Mutations in a minibinder against SdhE

The target was the FAD assembly factor SdhE from Pasteurellaceae.

Target sequence: MAEYHKFRLEWDCRRGMLELDKVIMPFFQQHFDHLDDAQKATFVRLLAATDLQLFSWFFNRTPAPDLELQQMVDYIQEKLSN

Starting binder sequence: MSEEERLREKKERAARVFERLVPQGKEILKPYLEWLLQNIGDGGVEEAAREFRDFANYVLRKIVEQVKAVLEEDIQ

Predicted complex (target, then binder):
Amino acid sequence: MAEYHKFRLEWDCRRGMLELDKVIMPFFQQHFDHLDDAQKATFVRLLAATDLQLFSWFFNRTPAPDLELQQMVDYIQEKLSN
Amino acid sequence: MSEEERLREKKERAARVFERLVPQGKEILKPYLEWLLQNIGDGGVEEAAREFRDFANYVLRKIVEQVKAVLEEDIQ
């Protein structure tokens, strides 16, 4: 059911804050398929966070709770800058 | 800022969240249903209907939870 997982992930990328929608959905659409398995798992774990947590990590320079999540946040921000 | 003004702003933010997510929920549910119907297996239409209901509930739950989260800011 790989297709079902993509539908769920796409929905999980849609957030209640416009600022997050401008970050997470474009990254998913353009880059998710190119991630390795560990990076995909980290991205899925990132999506489990609340909008407030995500906003703080992406926009308020609040550190993510672990290195893997922080690296994913940094990577997403890098890809959006380009 | 007064308490009434803060509540009004919360309701406006909650309404914006709702207005943003509902059309997106419709956008994801339609192609999911189409995919289910094109991929009907041994369980037939009853299985497809159950799968669609389960995903529709997942979509709806997230919308409700995100709207509630805005309304519950500073209230809890």

Every structure and outcome here reflects a computed prediction of the interface, and none was measured in a laboratory.

1. G25A with Q66R scored above the starting design and became the parent. On the binder's first helix, alanine settled against target W11, which glycine had only grazed. On the second helix, Q66 had hydrogen-bonded to the backbone of target G16, whereas arginine bonded to the backbone of D12 and R14 and lay against R15 despite their like charges. Either the added methyl group or arginine's several hydrogen-bond donors could have accounted for the gain.

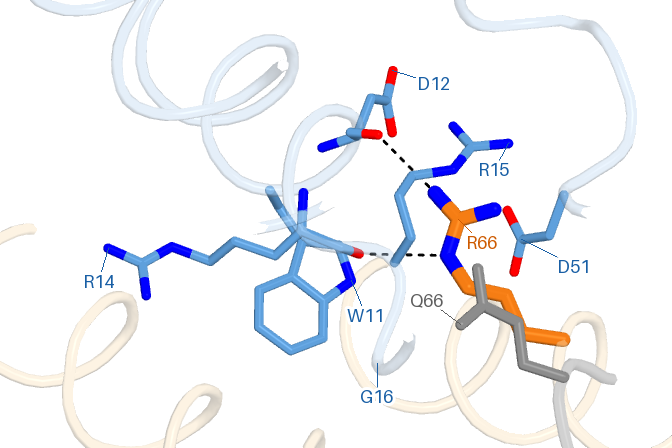
Binder mutation Q66R, with the old side chain in gray, the new one in orange, and target residues including D12, R14, R15 and G16 in blue. Dashes in these pictures mark polar contacts in a single prediction; some don't hold up in repeat predictions, and the text doesn't count them.

2. Q24E with Y58V scored far below the parent. In helix 1, glutamate turned a hydrogen bond to target R14 into a salt bridge but lost contact with W11. In helix 2, Y58 had spanned target R8, W11 and D12 and hydrogen-bonded to D12, while valine reached only R8. Losing the tyrosine's broad coverage seemed the likelier cost, though both mutations withdrew packing from the tryptophan.

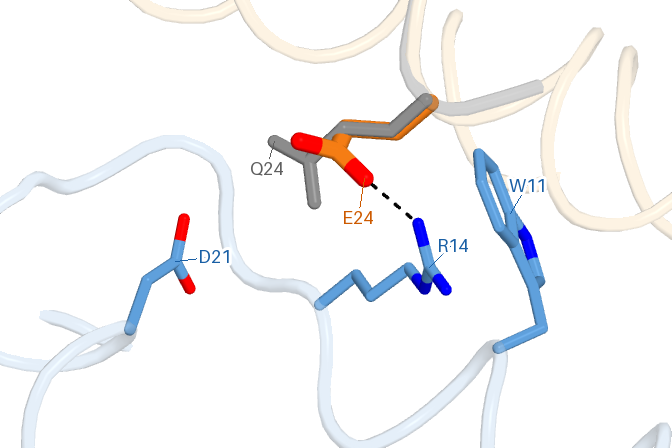
Binder mutation Q24E beside target W11, R14 and D21.

3. The variant carrying Y32V and R66D scored below the parent. Binder Y32, in helix 1, had rested on target Y4 and F7, and valine kept only F7. Aspartate at 66 gave up arginine's hydrogen bonds to the target backbone and sat near target D51. A short acid cannot donate those bonds and was probably repelled by its acidic neighbour, although the smaller residue at 32 may also have contributed.

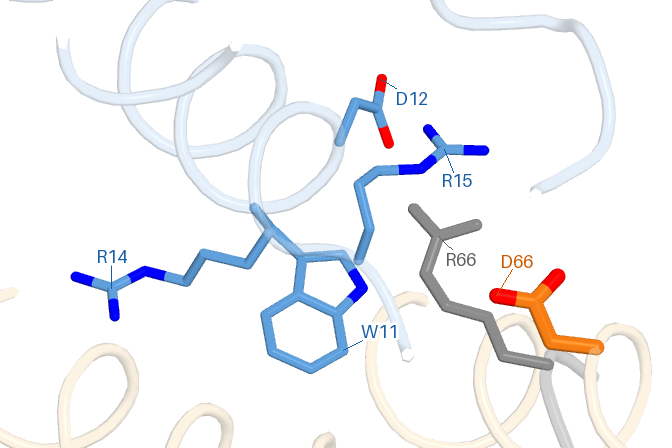
Binder mutation R66D with target W11, D12, R14 and R15.

4. E27Y and K62T together scored about level with the parent and were not kept. Tyrosine in helix 1 replaced a salt bridge to target R14 with packing against the same residue. In helix 2, threonine hardly reached target W11, on which lysine had leaned. Unless a gain offset a loss, neither original contact appeared essential.

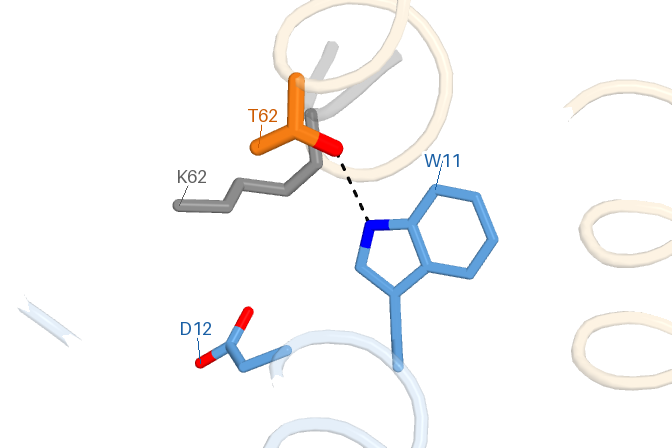
Binder mutation K62T next to target W11 and D12.

5. With Q24M and Y58R, the design scored far below the parent. Methionine stayed against target R14 but lost the hydrogen bond to it and the contact with W11. Arginine at 58 abandoned target W11 and D12 and put a positive charge beside R8, a plausible further penalty. Binder R66 also exchanged its bond to the target D12 backbone for a salt bridge with D51, which did not rescue the variant.

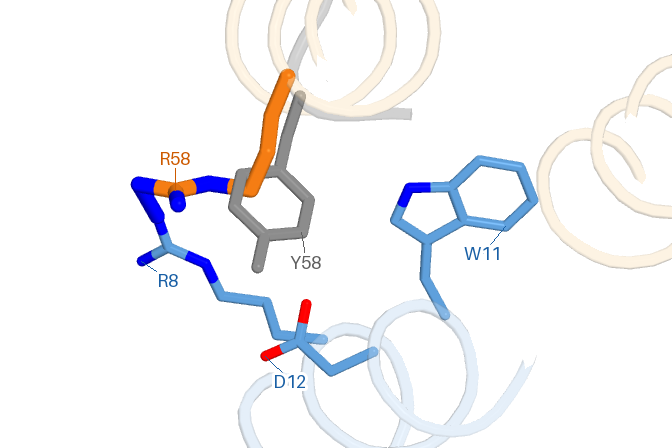
Binder mutation Y58R facing target R8, W11 and D12.

6. Y58F paired with R66L scored below the parent. Phenylalanine preserved the ring's packing against target R8 and W11 but, lacking the hydroxyl, lost D12, which formed a salt bridge with binder K62 instead. Leucine still touched target R15, but its side chain could offer the backbone no hydrogen bonds. The result suggested that nonpolar bulk was insufficient at one or both positions.

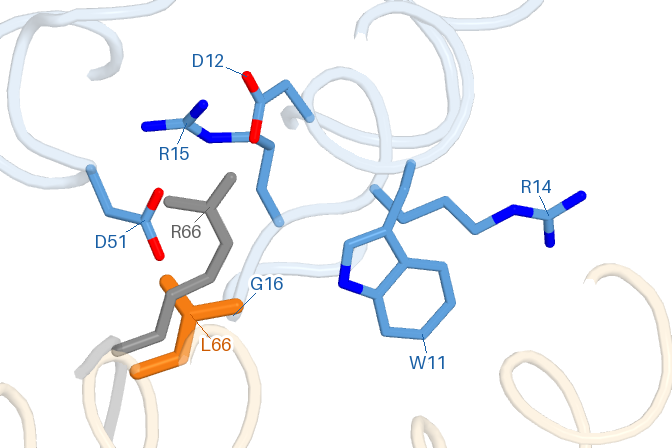
Binder mutation R66L near target D12, R14, R15 and G16.

7. P31A with W35I scored above the parent, and both were carried forward. Alanine met target F7 as proline had, while isoleucine packed against F7 where tryptophan had lain on E3. The salt bridge from binder E27 to target R14 disappeared. Removing a proline may have steadied helix 1, and an aliphatic side chain suits a phenyl ring, but the two contributions could not be separated.

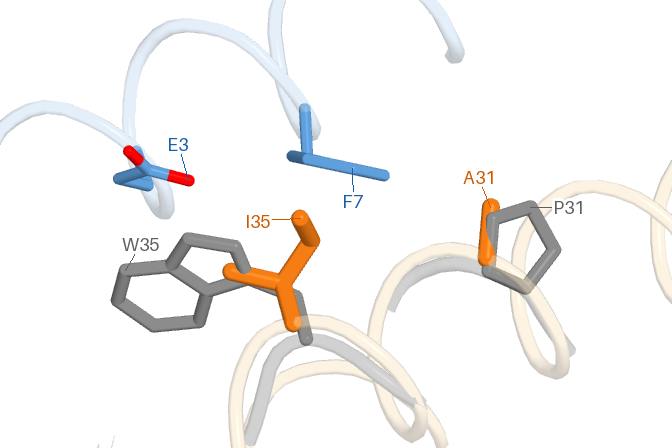
Binder mutations W35I and P31A alongside target E3 and F7.

8. Combining I35K with G43I left the score essentially unchanged, so the parent stayed. Lysine retained target F7, extended to Y4 and E3, and formed a salt bridge with E3. Isoleucine at 43, in the binder's loop, only brushed target Y4, while binder F55 lost its contact with that tyrosine. Lysine's methylene chain may have stood in for isoleucine, but the added contacts brought no net benefit.

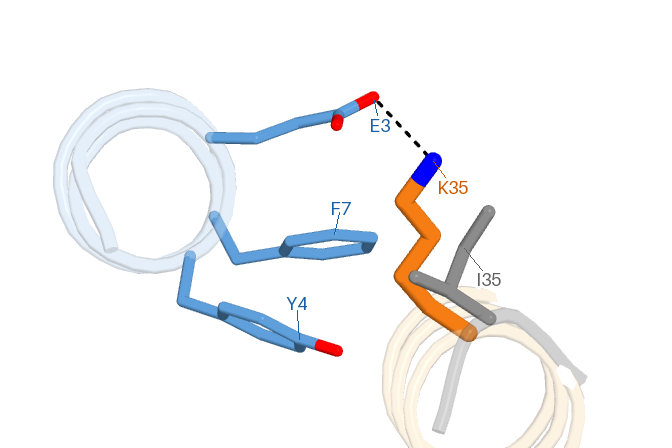
Binder mutation I35K among target E3, Y4 and F7.

9. V17I with R66Q scored far below the parent. In helix 1, isoleucine made less contact with target G16 than the smaller valine had. Glutamine at 66 lost the bonds to the backbone of target D12 and R14 and merely skimmed R15, G16 and D51. This reversion strengthened the case for arginine, although a poor fit at 17 could have shared the blame.

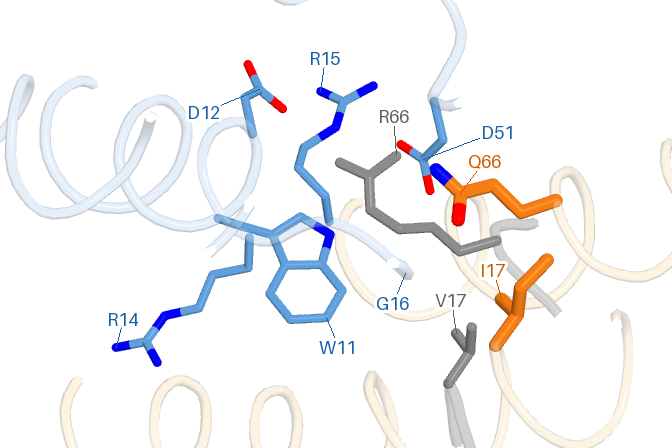
Binder mutations R66Q and V17I around target D12, R14, R15, G16 and D51.

10. A score far below the parent's followed R16M and F55V. Binder R16, in helix 1, had scarcely touched target G16, and methionine made no lasting contact. Binder F55, in helix 2, had packed against target Y4, F7 and R8. Valine lost R8, and binder A31 and I35 came away from F7, suggesting that the large ring helped seat this end of the interface.

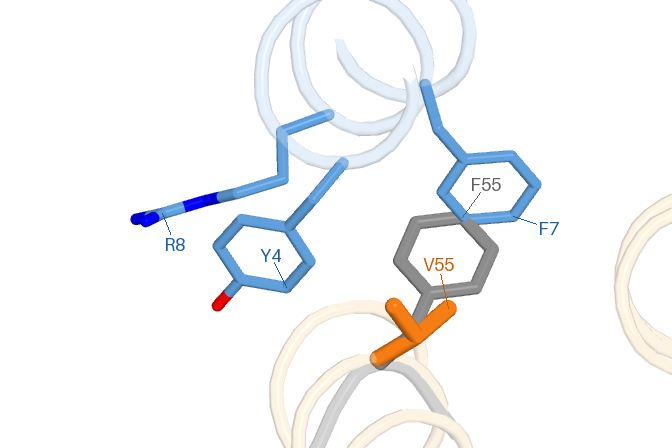
Binder mutation F55V opposite target Y4, F7 and R8.

11. Y32F with Y58D scored far below the parent. Phenylalanine at 32 kept the contacts with target Y4 and F7, which pointed toward position 58. There aspartate formed a salt bridge with target R8 but surrendered the tyrosine's packing and its hydrogen bond to D12. A complementary charge apparently could not replace a ring lying across this surface.

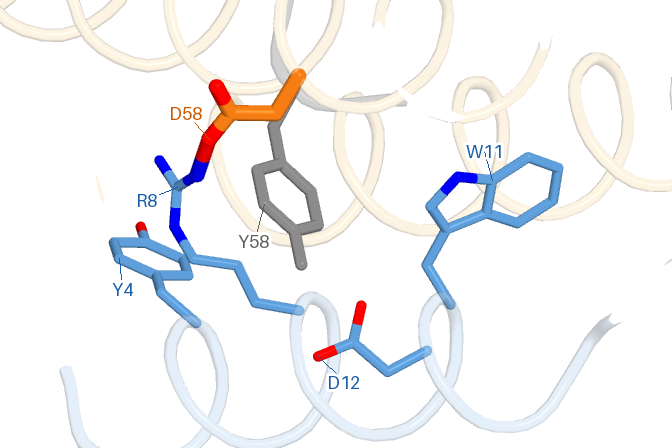
Binder mutation Y58D with target Y4, R8, W11 and D12.

12. Introducing I28K and V59Y sent the score far below the parent's. Binder I28, in helix 1, had nestled among target F7, E10 and W11, and V59, in helix 2, had also packed against W11. The variant could not be placed reliably, so its contacts were unknown. Burying a charge or forcing a large ring into a valine's space could each have disrupted this closely packed region.

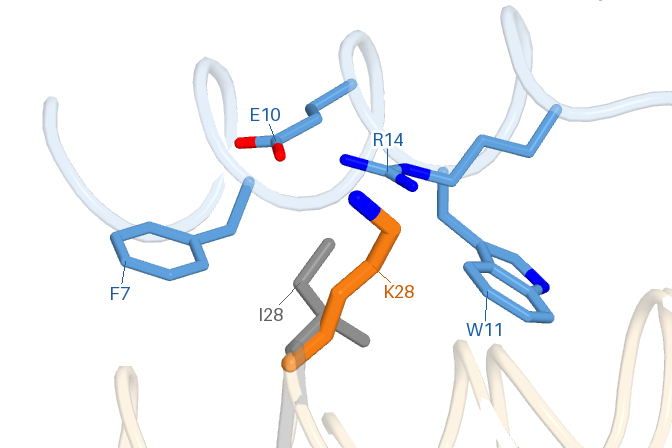
Binder mutation I28K near target F7, E10, W11 and R14, with the variant overlaid on the parent's pose.

13. A31G with E73L scored below the parent. Glycine nearly lost alanine's contact with target F7, and its flexibility may have weakened helix 1. In the binder's C-terminal loop, leucine rested on target L52 just as glutamate had. The contacts therefore implicated the missing methyl group at 31, without isolating it.

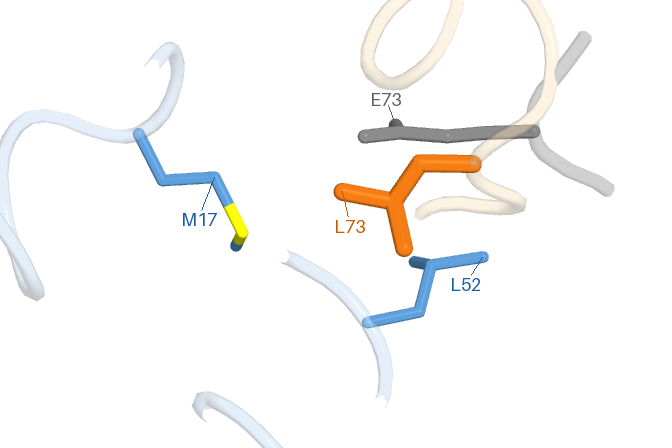
Binder mutation E73L near target M17 and L52, with the parent overlaid on the variant's pose.

14. The V17Q and F55W variant scored far below the parent. Glutamine kept valine's contact with target G16 and added hydrogen bonds to D51 and the R15 backbone. Tryptophan covered target Y4, F7 and R8, as phenylalanine had, while binder Q24 slipped off W11. These contacts did not explain so large a drop.

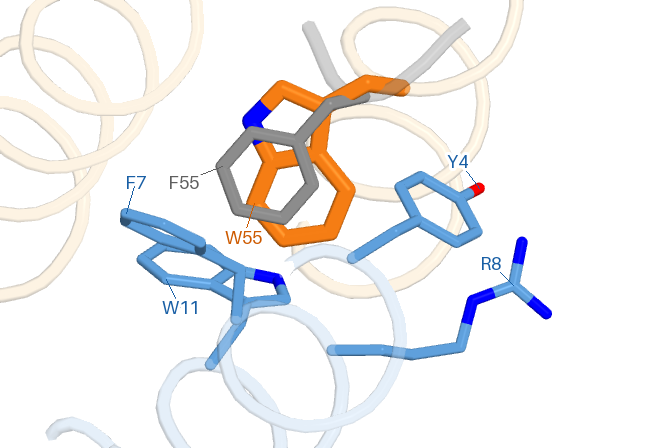
Binder mutation F55W against target Y4, F7, R8 and W11.

15. R16E with Q24R scored on a par with the parent and was not retained. Glutamate at 16 lost only a glancing contact with target G16. Arginine at 24 gave up the hydrogen bond to target R14 and brought a like charge near it, yet still packed against both R14 and W11. Since the earlier glutamate and methionine had each lost W11, packing may have mattered more here than polar pairing, though both had come with mutations of binder Y58.

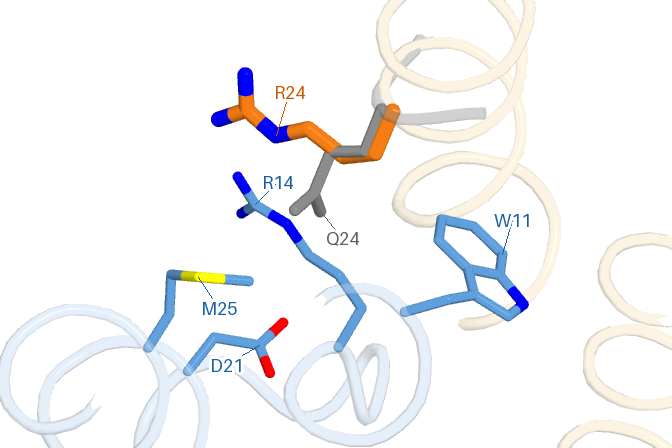
Binder mutation Q24R beside target W11, R14, D21 and M25.

16. R20T and K62P scored far below the parent. Binder R20, in helix 1, had lain against target G16 and hydrogen-bonded to its backbone, while K62 had touched W11. No dependable binding arrangement emerged for the variant. Because threonine had been tolerated at 62, distortion of helix 2 by proline was a more plausible cause than loss of the lysine, and shortening residue 20 may have added to it.

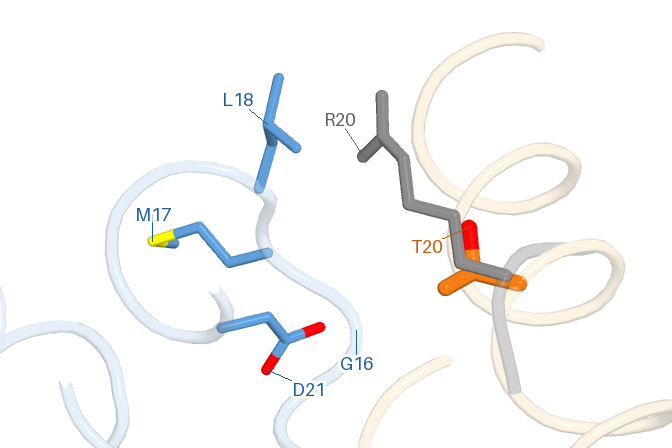
Binder mutation R20T near target G16, M17, L18 and D21.

17. Pairing R20F with I63N also gave a score far below the parent's. The binder's position was again too uncertain for new contacts to be read. Phenylalanine could not have reproduced an arginine side chain's hydrogen bond to target G16, and asparagine put a polar amide where I63, in helix 2, had packed against target W11. Either change might have been enough.

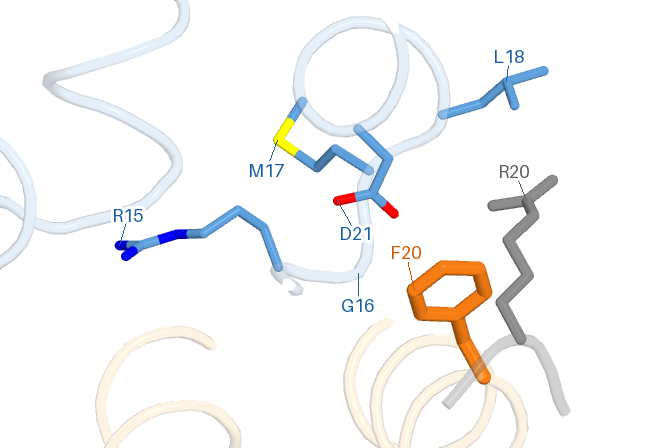
Binder mutation R20F with target R15, G16, M17, L18 and D21.

18. E73I with D74P scored above the parent and replaced it. Where glutamate had touched only target L52, isoleucine packed among target M17, D51, L52 and F55, a largely hydrophobic patch. Binder V17 also gained target M17, and binder A69 gained target D51. Proline just grazed L52, where aspartate had made no stable contact, but it may have stiffened the loop. Leucine at 73 had earlier packed only against L52, so side-chain shape, the neighbouring proline or both could have mattered.

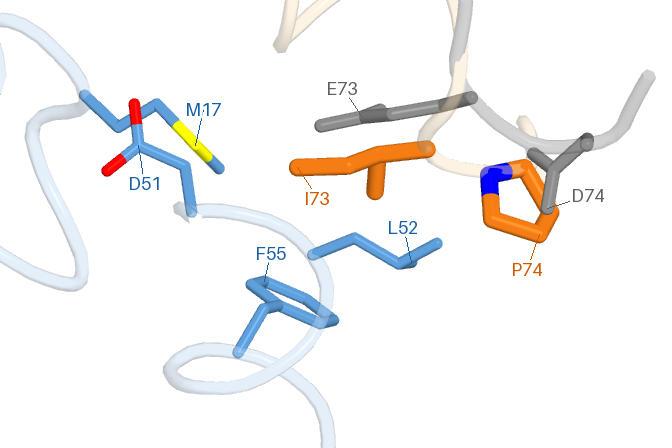
Binder mutations E73I and D74P near target M17, D51, L52 and F55, with the previous parent overlaid on the new pose.

19. Y32F with L60V scored about the same as the parent, which was retained. Phenylalanine again matched tyrosine's packing against target Y4 and F7, and neither residue at 60, in helix 2, engaged the target steadily. The hydroxyl at 32 thus seemed dispensable, which supported Y58D as the main cause of the drop in variant 11.

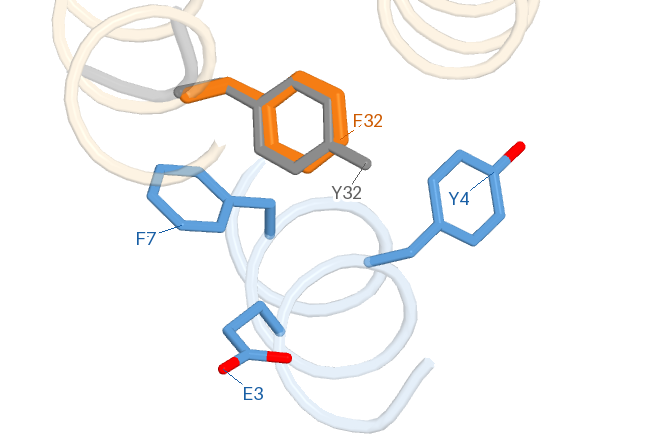
Binder mutation Y32F next to target E3, Y4 and F7.

The best design was variant 18, which carried G25A, P31A, W35I, Q66R, E73I and D74P. It scored far above the starting design, and its interface was predicted with confidence.

Final binder sequence: MSEEERLREKKERAARVFERLVPQAKEILKAYLEILLQNIGDGGVEEAAREFRDFANYVLRKIVERVKAVLEIPIQ

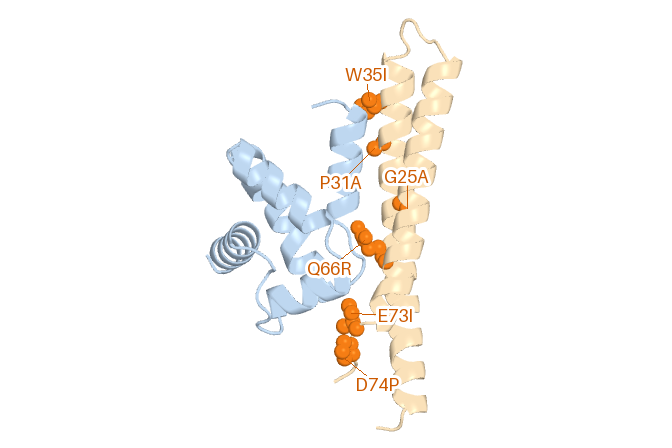
The final complex, with the target in pale blue, the binder in pale orange, and side chains that differ from the start as orange spheres.

The predictions favored a binder that surrounded target W11 with close, mostly nonpolar packing from L21, A25, I28, V59 and I63, with Q24 alongside. They favored tyrosine at binder position 58, whose ring covered target R8 and W11 while its hydroxyl could bond to D12. Along the target loop from R14 to G16, the preferred binder residues were valine at 17 and arginines at 20 and 66, both hydrogen-bonded to the target backbone.

Around target Y4 and F7, the predictions favored phenylalanine at binder position 55, tyrosine or phenylalanine at 32, alanine at 31, and isoleucine or lysine at 35. At the other end, binder I73, followed by proline, extended the interface onto target M17, L52 and F55. Binder positions 16, 27, 43 and 60 appeared tolerant.

Because mutations came in pairs, the cautions remained inferences. The predictions disfavored replacing binder Y58 or R66, shrinking or enlarging binder F55, and putting polar or oversized side chains at 28, 59 or 63. They also tended to disfavor glycine or proline within the helices, and a new salt bridge did not make up for losing the aromatic packing at 58.